# Mutations in a minibinder against a Nostocales carbohydrate-binding module protein

The target was a glycosyl hydrolase family 98 putative carbohydrate-binding module domain-containing protein from Nostocales.

Target sequence: MMLKLRQLIAALMTATVLVSSTTLVDAKNPPKGVSSLGTMSCQTIESGNYQAINKDFPVGLQIFKGVAMFSDRNWRSGIYKNNVNQVACRLSEAGQKPRYKTLNLAFGVADNNSLVNGSIVRLSIYRDGNSYKYQDVMKGQLLRLPIDVTNVRSIALEVECLKGSSANENYCPQLIFFQDTLQ

Starting binder sequence: SDSFWFDVARAFFRNLLRRFRRLIRKYRERGYLTPDEQDELQRVIRRMRRIANRYFGDGDVEAFFQ

Predicted starting complex, target first:
């Protein structure tokens, strides 16, 4: 019974990827009281770079506006297979209670990136330094990941190239975020 | 000043230190590590050094191992 429910939830998450383009919040003009993670105070823990962008990318047969990008180093590099890239972001100022409830992530890899074919990229989420969830992403997938951040002071994104591209087995494309809203 | 970024880095370092200690325990109990476990150990050590170099002083690192 529970295994069938988990399998149904996983299938619904996959089907949601196919339909979710109509529910994305435009990070360029978020609703009032909504913040973008890419505009928060973020620092590299080990390596990696997470930065706000404003650029369109193809995923599957659709074009989506990228609002943030995760790269190995300065935004120009793909993800090297032997690096573990972690960036942490502060969700509350010193002496203030955390004010957000949900971090809504939408992400994928660009289908026109020369490193996309055959690659598998893992996004792992940490809340206050503790492992929470992960998702693997491949060509043609736009995935959504809602994250409960109630009483959370820090969120970290960890991006790893699990399987390198056919063009270069040591690299994956950068991870593109199409939504990174806090509310 | 506050200690926010040090505390974040400490949390990640402690997670890696737990992995390190688990691998050392496996080695002590079995007398070997598999090739995958040896690769994991090398990665864990490299990752711990990277965090320590960026966020910790020598005294802080020593305290983690005591």
């Amino acid at each position: 019974m529970m295994l069938k429910l988990r399998q149904l939830i996983a299938a619904l998450m996959t089907a949601t990827v196919l339909v979710s383009s109509t529910t994305l919040v435009d990070a360029k003009n978020p609703p009032k009281g909504v913040s973008s993670l890419g505009t928060m105070s973020c620092q590299t823990i080990e390596s990696g770079n997470y930065q706000a962008i404003n650029k369109d990318f193809p995923v599957g047969l659709q074009i989506f506006k990228g609002v943030a990008m995760f790269s190995d180093r300065n935004w120009r590099s793909g993800i090297y297979k032997n690096n573990v890239n972690q960036v942490a972001c502060r969700l509350s100022e010193a002496g203030q209670k955390p004010r957000y409830k949900t971090l809504n992530l939408a992400f994928g890899v660009a289908d026109n990136n020369s490193l996309v074919n055959g690659s598998i990229v893992r996004l792992s989420i940490y809340r206050d330094g503790n492992s929470y969830k992960y998702q693997d992403v491949m060509k043609g997938q736009l995935l959504r990941l809602p994250i409960d951040v109630t009483n959370v002071r820090s969120i970290a994104l960890e991006v790893e190239c699990l399987k390198g591209s056919s063009a270069n087995e040591n690299y994956c494309p950068q991870l593109i975020f199409f939504q990174d809203t806090l509310q | 000043s506050d200690s926010f970024w040090f505390d974040v880095a400490r949390a990640f370092f402690r997670n890696l230190l737990r992995r390190f200690r688990r691998l050392i325990r496996k080695y002590r109990e079995r007398g070997y590590l598999t090739p995958d476990e040896q690769d994991e150990l090398q990665r864990v050590i490299r990752r711990m050094r990277r965090i320590a170099n960026r966020y910790f002083g020598d005294g802080d690192v020593e305290a983690f191992f005591q």

All structures and binding outcomes here were computational predictions, and none was measured experimentally.

## 1. R47H + Y55V

In the binder's second helix, Arg47 formed salt bridges with target Glu46 and Glu158, while Tyr55 lay against Ile45 and hydrogen-bonded to Gln43 and the Thr44 backbone.

Predicted binding was far weaker after the mutations, and the variant could not be placed reliably. Losing a positive charge, an aromatic ring or both may have been responsible. The starting sequence remained the working design.

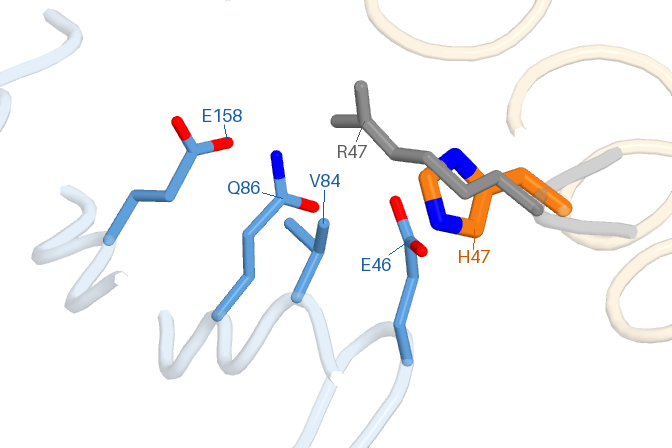
R47H near target Glu46 and Glu158, with the old side chain gray, the new one orange and target residues blue. Here and below, any dashes link polar atoms that lie close in one sampled model; the description keeps to bonds found in a majority of the models.

## 2. F12R + R47N + R54K

Binder Phe12, in the first helix, sat among target Ile45, Gln86, Tyr126, Gly129 and Ala156. Arg47 paired with the glutamates, and Arg54 touched target Thr44 and the Glu46 backbone.

This step greatly weakened predicted binding and left no dependable model of the complex. Placing a charge in a largely nonpolar site was plausibly costly, as was removing Arg47.

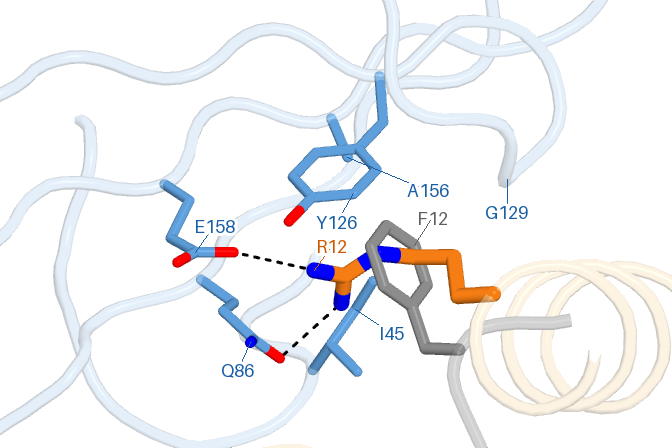
F12R among target Ile45, Gln86, Tyr126 and Ala156.

## 3. A11R + L16P + R50Q

Binder Ala11 rested on target Gly129. Arg50 lay against target Glu46, which Leu16 only grazed.

The result was much weaker predicted binding, with the binder's position uncertain. Proline lacks the backbone amide hydrogen that a helix relies on and may have distorted the first helix, although the other mutations could also have contributed.

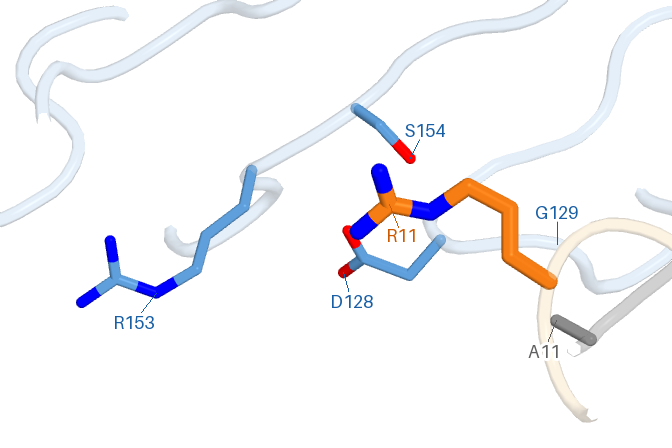
A11R beside target Asp128, Gly129 and Arg153.

## 4. W5F + A11K + Y55W

Binder Trp5 covered target Ser41 to Gln43 and Ala88 to Arg90. Ala11 touched target Gly129, and Tyr55 engaged Gln43, Thr44 and Ile45.

Predicted binding became stronger, and this variant became the working design. Phe5 covered the same patch with a smaller ring, Lys11 added a hydrogen bond to target Asn130, and Trp55 lay on Ile45 while bonding to its backbone. Binder Ala9 also reached Ile45, whereas Ile51 left it and Arg54 lost its bond to Glu46. The new hydrogen bonds may have helped, but no mutation was tested alone.

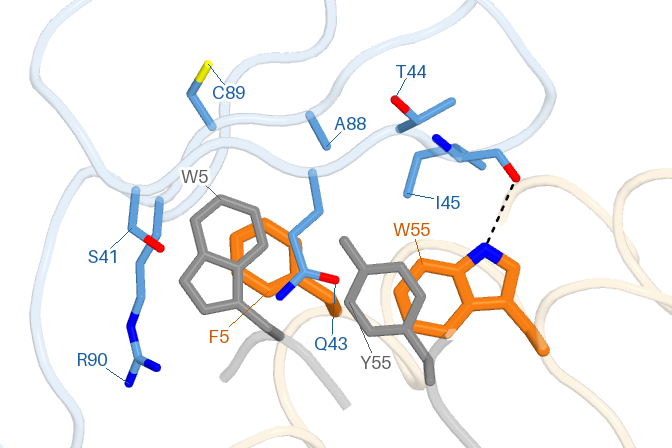
W5F and Y55W with target Gln43, Ile45, Ala88 and Arg90.

## 5. F5S + W55N

Binder Phe5 covered the target patch around Ala88, and Trp55 rested on target Ile45.

With small polar residues at both positions, predicted binding was far weaker. The binder shifted, with Ser5 hydrogen-bonding to target Gln43 and Asn55 to the Ile45 backbone. Both sites lost their packing, which suggested that hydrogen bonds could not substitute for the surface the rings had buried.

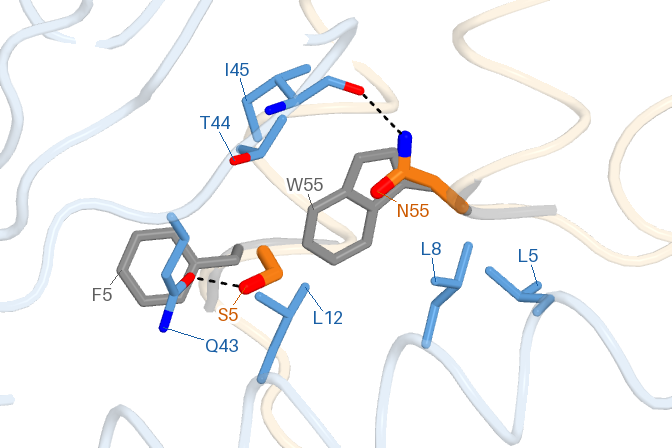
F5S and W55N with target Gln43, Thr44 and Ile45.

## 6. F5Q + V8L + I51Y

Binder Phe5 occupied the patch around target Ala88, Val8 touched target Ile45, and Ile51 leaned on target Glu46.

The combination weakened predicted binding. In a shifted complex, Gln5 bonded to target Gln43, Leu8 made only glancing contacts, and Tyr51 bonded to Gln86. Lys11 traded its bond with target Asn130 for one with the Asp128 backbone. Loss of the ring at position 5 was again a plausible cause.

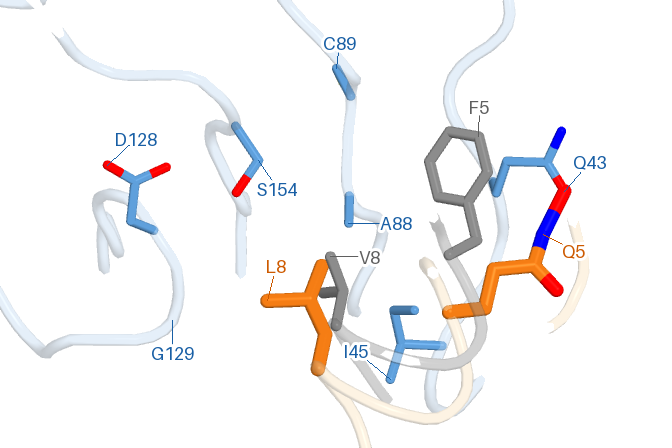
F5Q and V8L near target Gln43, Ile45, Ala88 and Gly129.

## 7. F4E + R54F

Binder Phe4 lay across target Arg90, Arg153 and Ser154, while Arg54 touched target Thr44 and bonded to its backbone.

Predicted binding fell sharply, and no reliable arrangement emerged. Glutamate might seem suited to neighbouring arginines, but it lacks a flat face to lay against them. Phenylalanine at position 54 also had no side-chain donor for the hydrogen bond, so either mutation could have mattered.

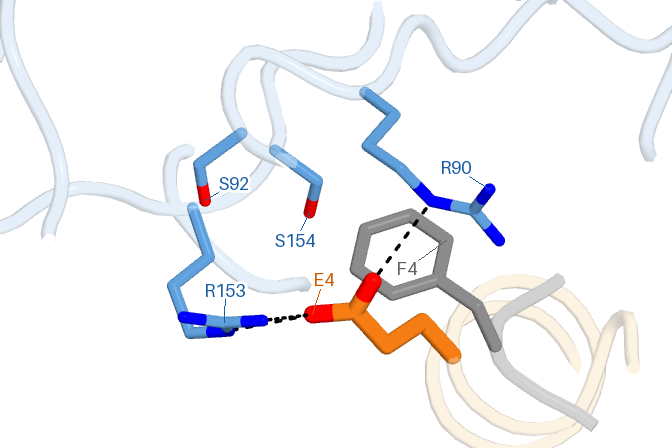
F4E beside target Arg90, Arg153 and Ser154.

## 8. F4N + D36G

This step replaced binder Phe4, on target Arg90 and Arg153, together with Asp36, which only brushed target Leu5.

Much weaker predicted binding followed. Asn4 scarcely reached the arginines, Gly36 had no consistent partner, and binder Phe12 and Asn15 lost contact with target Gly129. The Phe4 ring probably helped seat the first helix, though glycine could also have loosened the second.

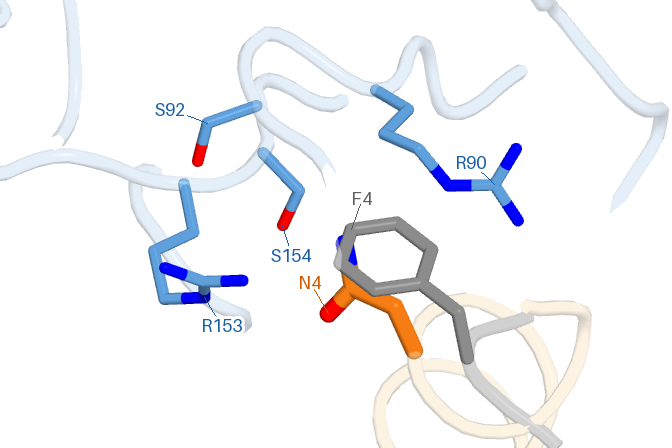
F4N with target Arg90, Ser92 and Arg153.

## 9. R47H + I51M

Binder Arg47 bridged target Glu46 and Glu158 and lay against Val84. Ile51, a helical turn away, also touched Glu46.

The variant was predicted to bind far more weakly. Both new residues kept the packing, and His47 bonded to the target Asn82 backbone, but the salt bridges from position 47 disappeared. The binder shifted, drawing Val8 and Ala9 off target Ile45. Histidine, shorter and mostly neutral, was probably a poor substitute for arginine.

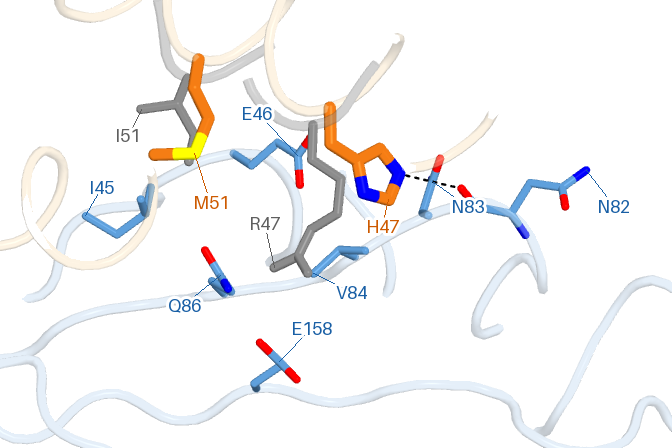
R47H and I51M near target Glu46, Asn82, Val84 and Glu158.

## 10. K11T + R47M + I51H

Binder Lys11 hydrogen-bonded to target Asn130, Arg47 paired with Glu46 and Glu158, and Ile51 rested on Glu46.

Predicted binding weakened greatly, and the binder had no trustworthy placement. Methionine offers much of arginine's length without its charge, so lost salt bridges were a possible explanation, alongside the shorter reach of Thr11.

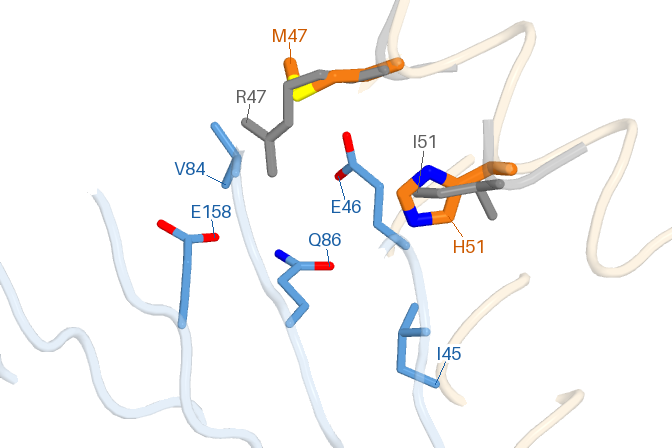
R47M and I51H with target Ile45, Glu46 and Glu158.

## 11. V8S + K11R + R50Q

Binder Val8 touched target Ile45, Lys11 engaged Gly129 and Asn130, and Arg50 formed a salt bridge with Glu46.

These mutations left predicted binding far weaker. All the new side chains merely skimmed the target, and the binder moved so that Phe5 lost target Cys89 and Arg90. Arg11 preserved the charge but not the hydrogen bond, suggesting that geometry mattered there, although the losses were spread across both helices.

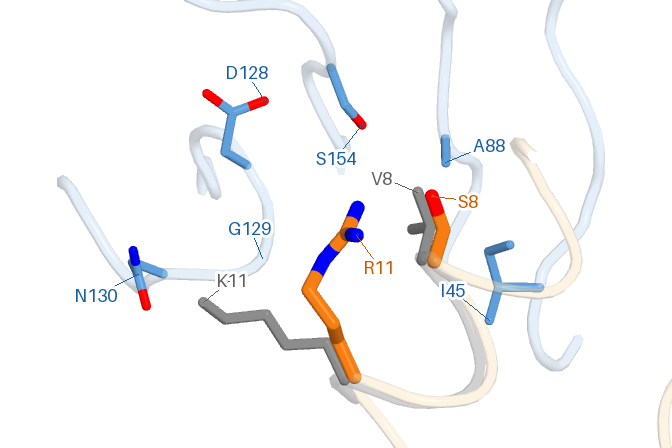
K11R and V8S near target Ile45, Gly129 and Asn130.

## 12. V8L + N15Q

Binder Val8 lay against target Ile45, and Asn15 hydrogen-bonded to the target Gly129 backbone.

Lengthening both side chains gave stronger predicted binding, and the variant became the working design. Gln15 kept the Gly129 bond, Lys11 gained one to the target Asp128 backbone, and Leu8 made only light contacts. A better fit along this target loop was plausible. However, Leu8 and the Asp128 bond had also appeared in step 6, so neither guaranteed a gain.

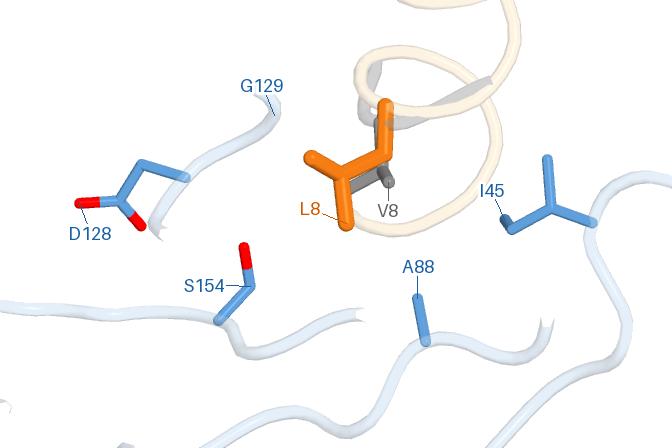
V8L among target Ile45, Ala88, Asp128 and Gly129.

## 13. R43Q + R47I

Binder Arg43 formed a salt bridge with target Glu160, as Arg47 did with Glu46 and Glu158.

Without these charges, predicted binding was much weaker. Ile47 still lay against target Glu46 and Val84, while Gln43 hardly reached Glu160. Packing alone appeared insufficient on this acidic surface, consistent with every earlier replacement of Arg47.

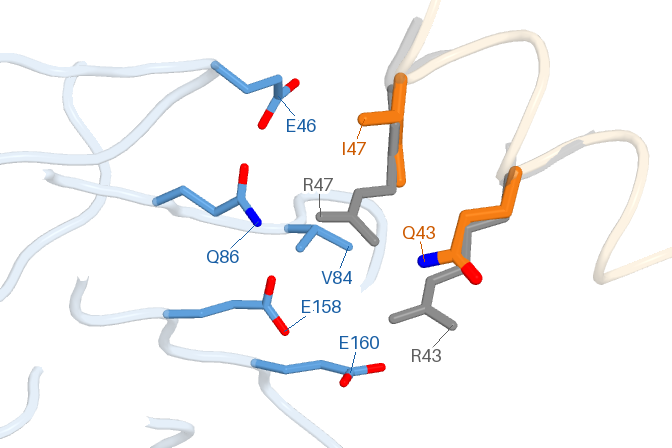
R47I and R43Q facing target Glu46, Glu158 and Glu160.

## 14. S1D + K26M

Neither Ser1, at the binder's amino terminus, nor Lys26, in its first helix, had a consistent target contact.

Predicted binding was essentially unchanged, and the working design was retained. Asp1 only grazed target Arg90 and Met26 found no partner, as might be expected of positions outside the main interface.

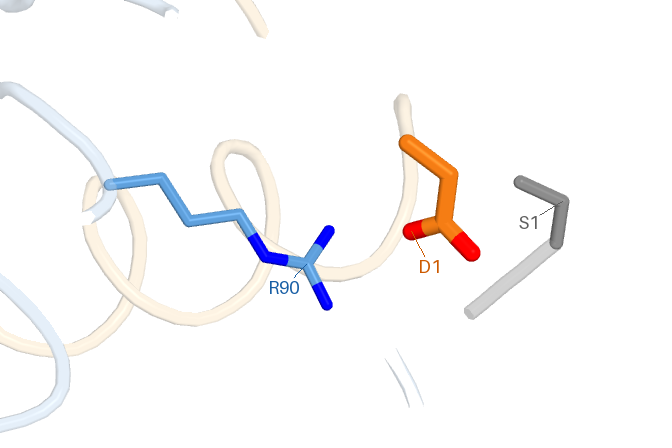
S1D near target Arg90.

## 15. S1D + N53D + G59P

Binder Ser1, Asn53 in the second helix and Gly59 in the third all lacked lasting contact with the target.

The mutations made little difference to predicted binding and were not carried forward. Asp1 formed a salt bridge with target Arg90, while Asp53 and Pro59 stayed unengaged. An ion pair at a presumably flexible, exposed terminus may have been worth little.

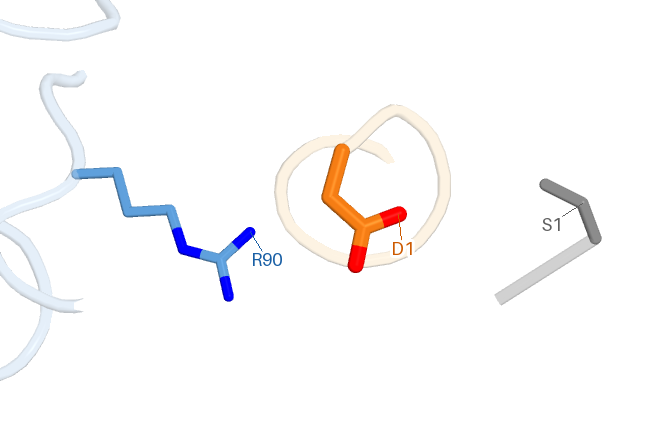
S1D alongside target Arg90.

## Final design and what the predictions favored

The best design came from step 12 and carried W5F + V8L + A11K + N15Q + Y55W. Its predicted binding was far stronger than that of the starting binder, and its interface was modelled with confidence.

Final binder sequence: SDSFFFDLARKFFRQLLRRFRRLIRKYRERGYLTPDEQDELQRVIRRMRRIANRWFGDGDVEAFFQ

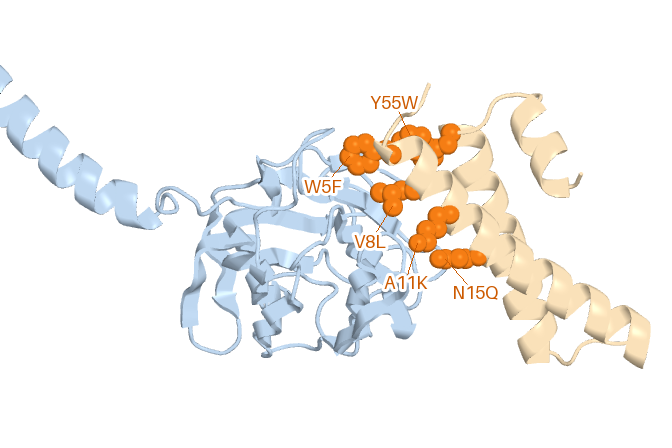
The final complex, with the target pale blue, the binder pale orange and side chains that differ from the start as orange spheres.

Because every step combined mutations, individual preferences were inferred. On the binder's first helix, the predictions favored aromatic rings: Phe4 against target Arg90 and Arg153, Phe5 over Gln43 and Ala88 to Arg90, and Phe12 among Ile45, Tyr126 and Ala156. They also favored long hydrogen-bond donors, Lys11 and Gln15, along target Asp128 to Asn130, accompanied by Leu8.

On the second helix, they favored positive charge, with Arg43, Arg47 and Arg50 facing the acidic surface of target Glu46, Glu158 and Glu160. Binder Ile51 added packing on Glu46, while Arg54 and Trp55 combined packing with backbone hydrogen bonds at target Thr44 and Ile45.

The predictions disfavored variants that exchanged the interface rings for polar or charged side chains, removed the interface arginines, or put proline within the first helix. Steps confined to peripheral positions brought no predicted gain, even when they added a salt bridge.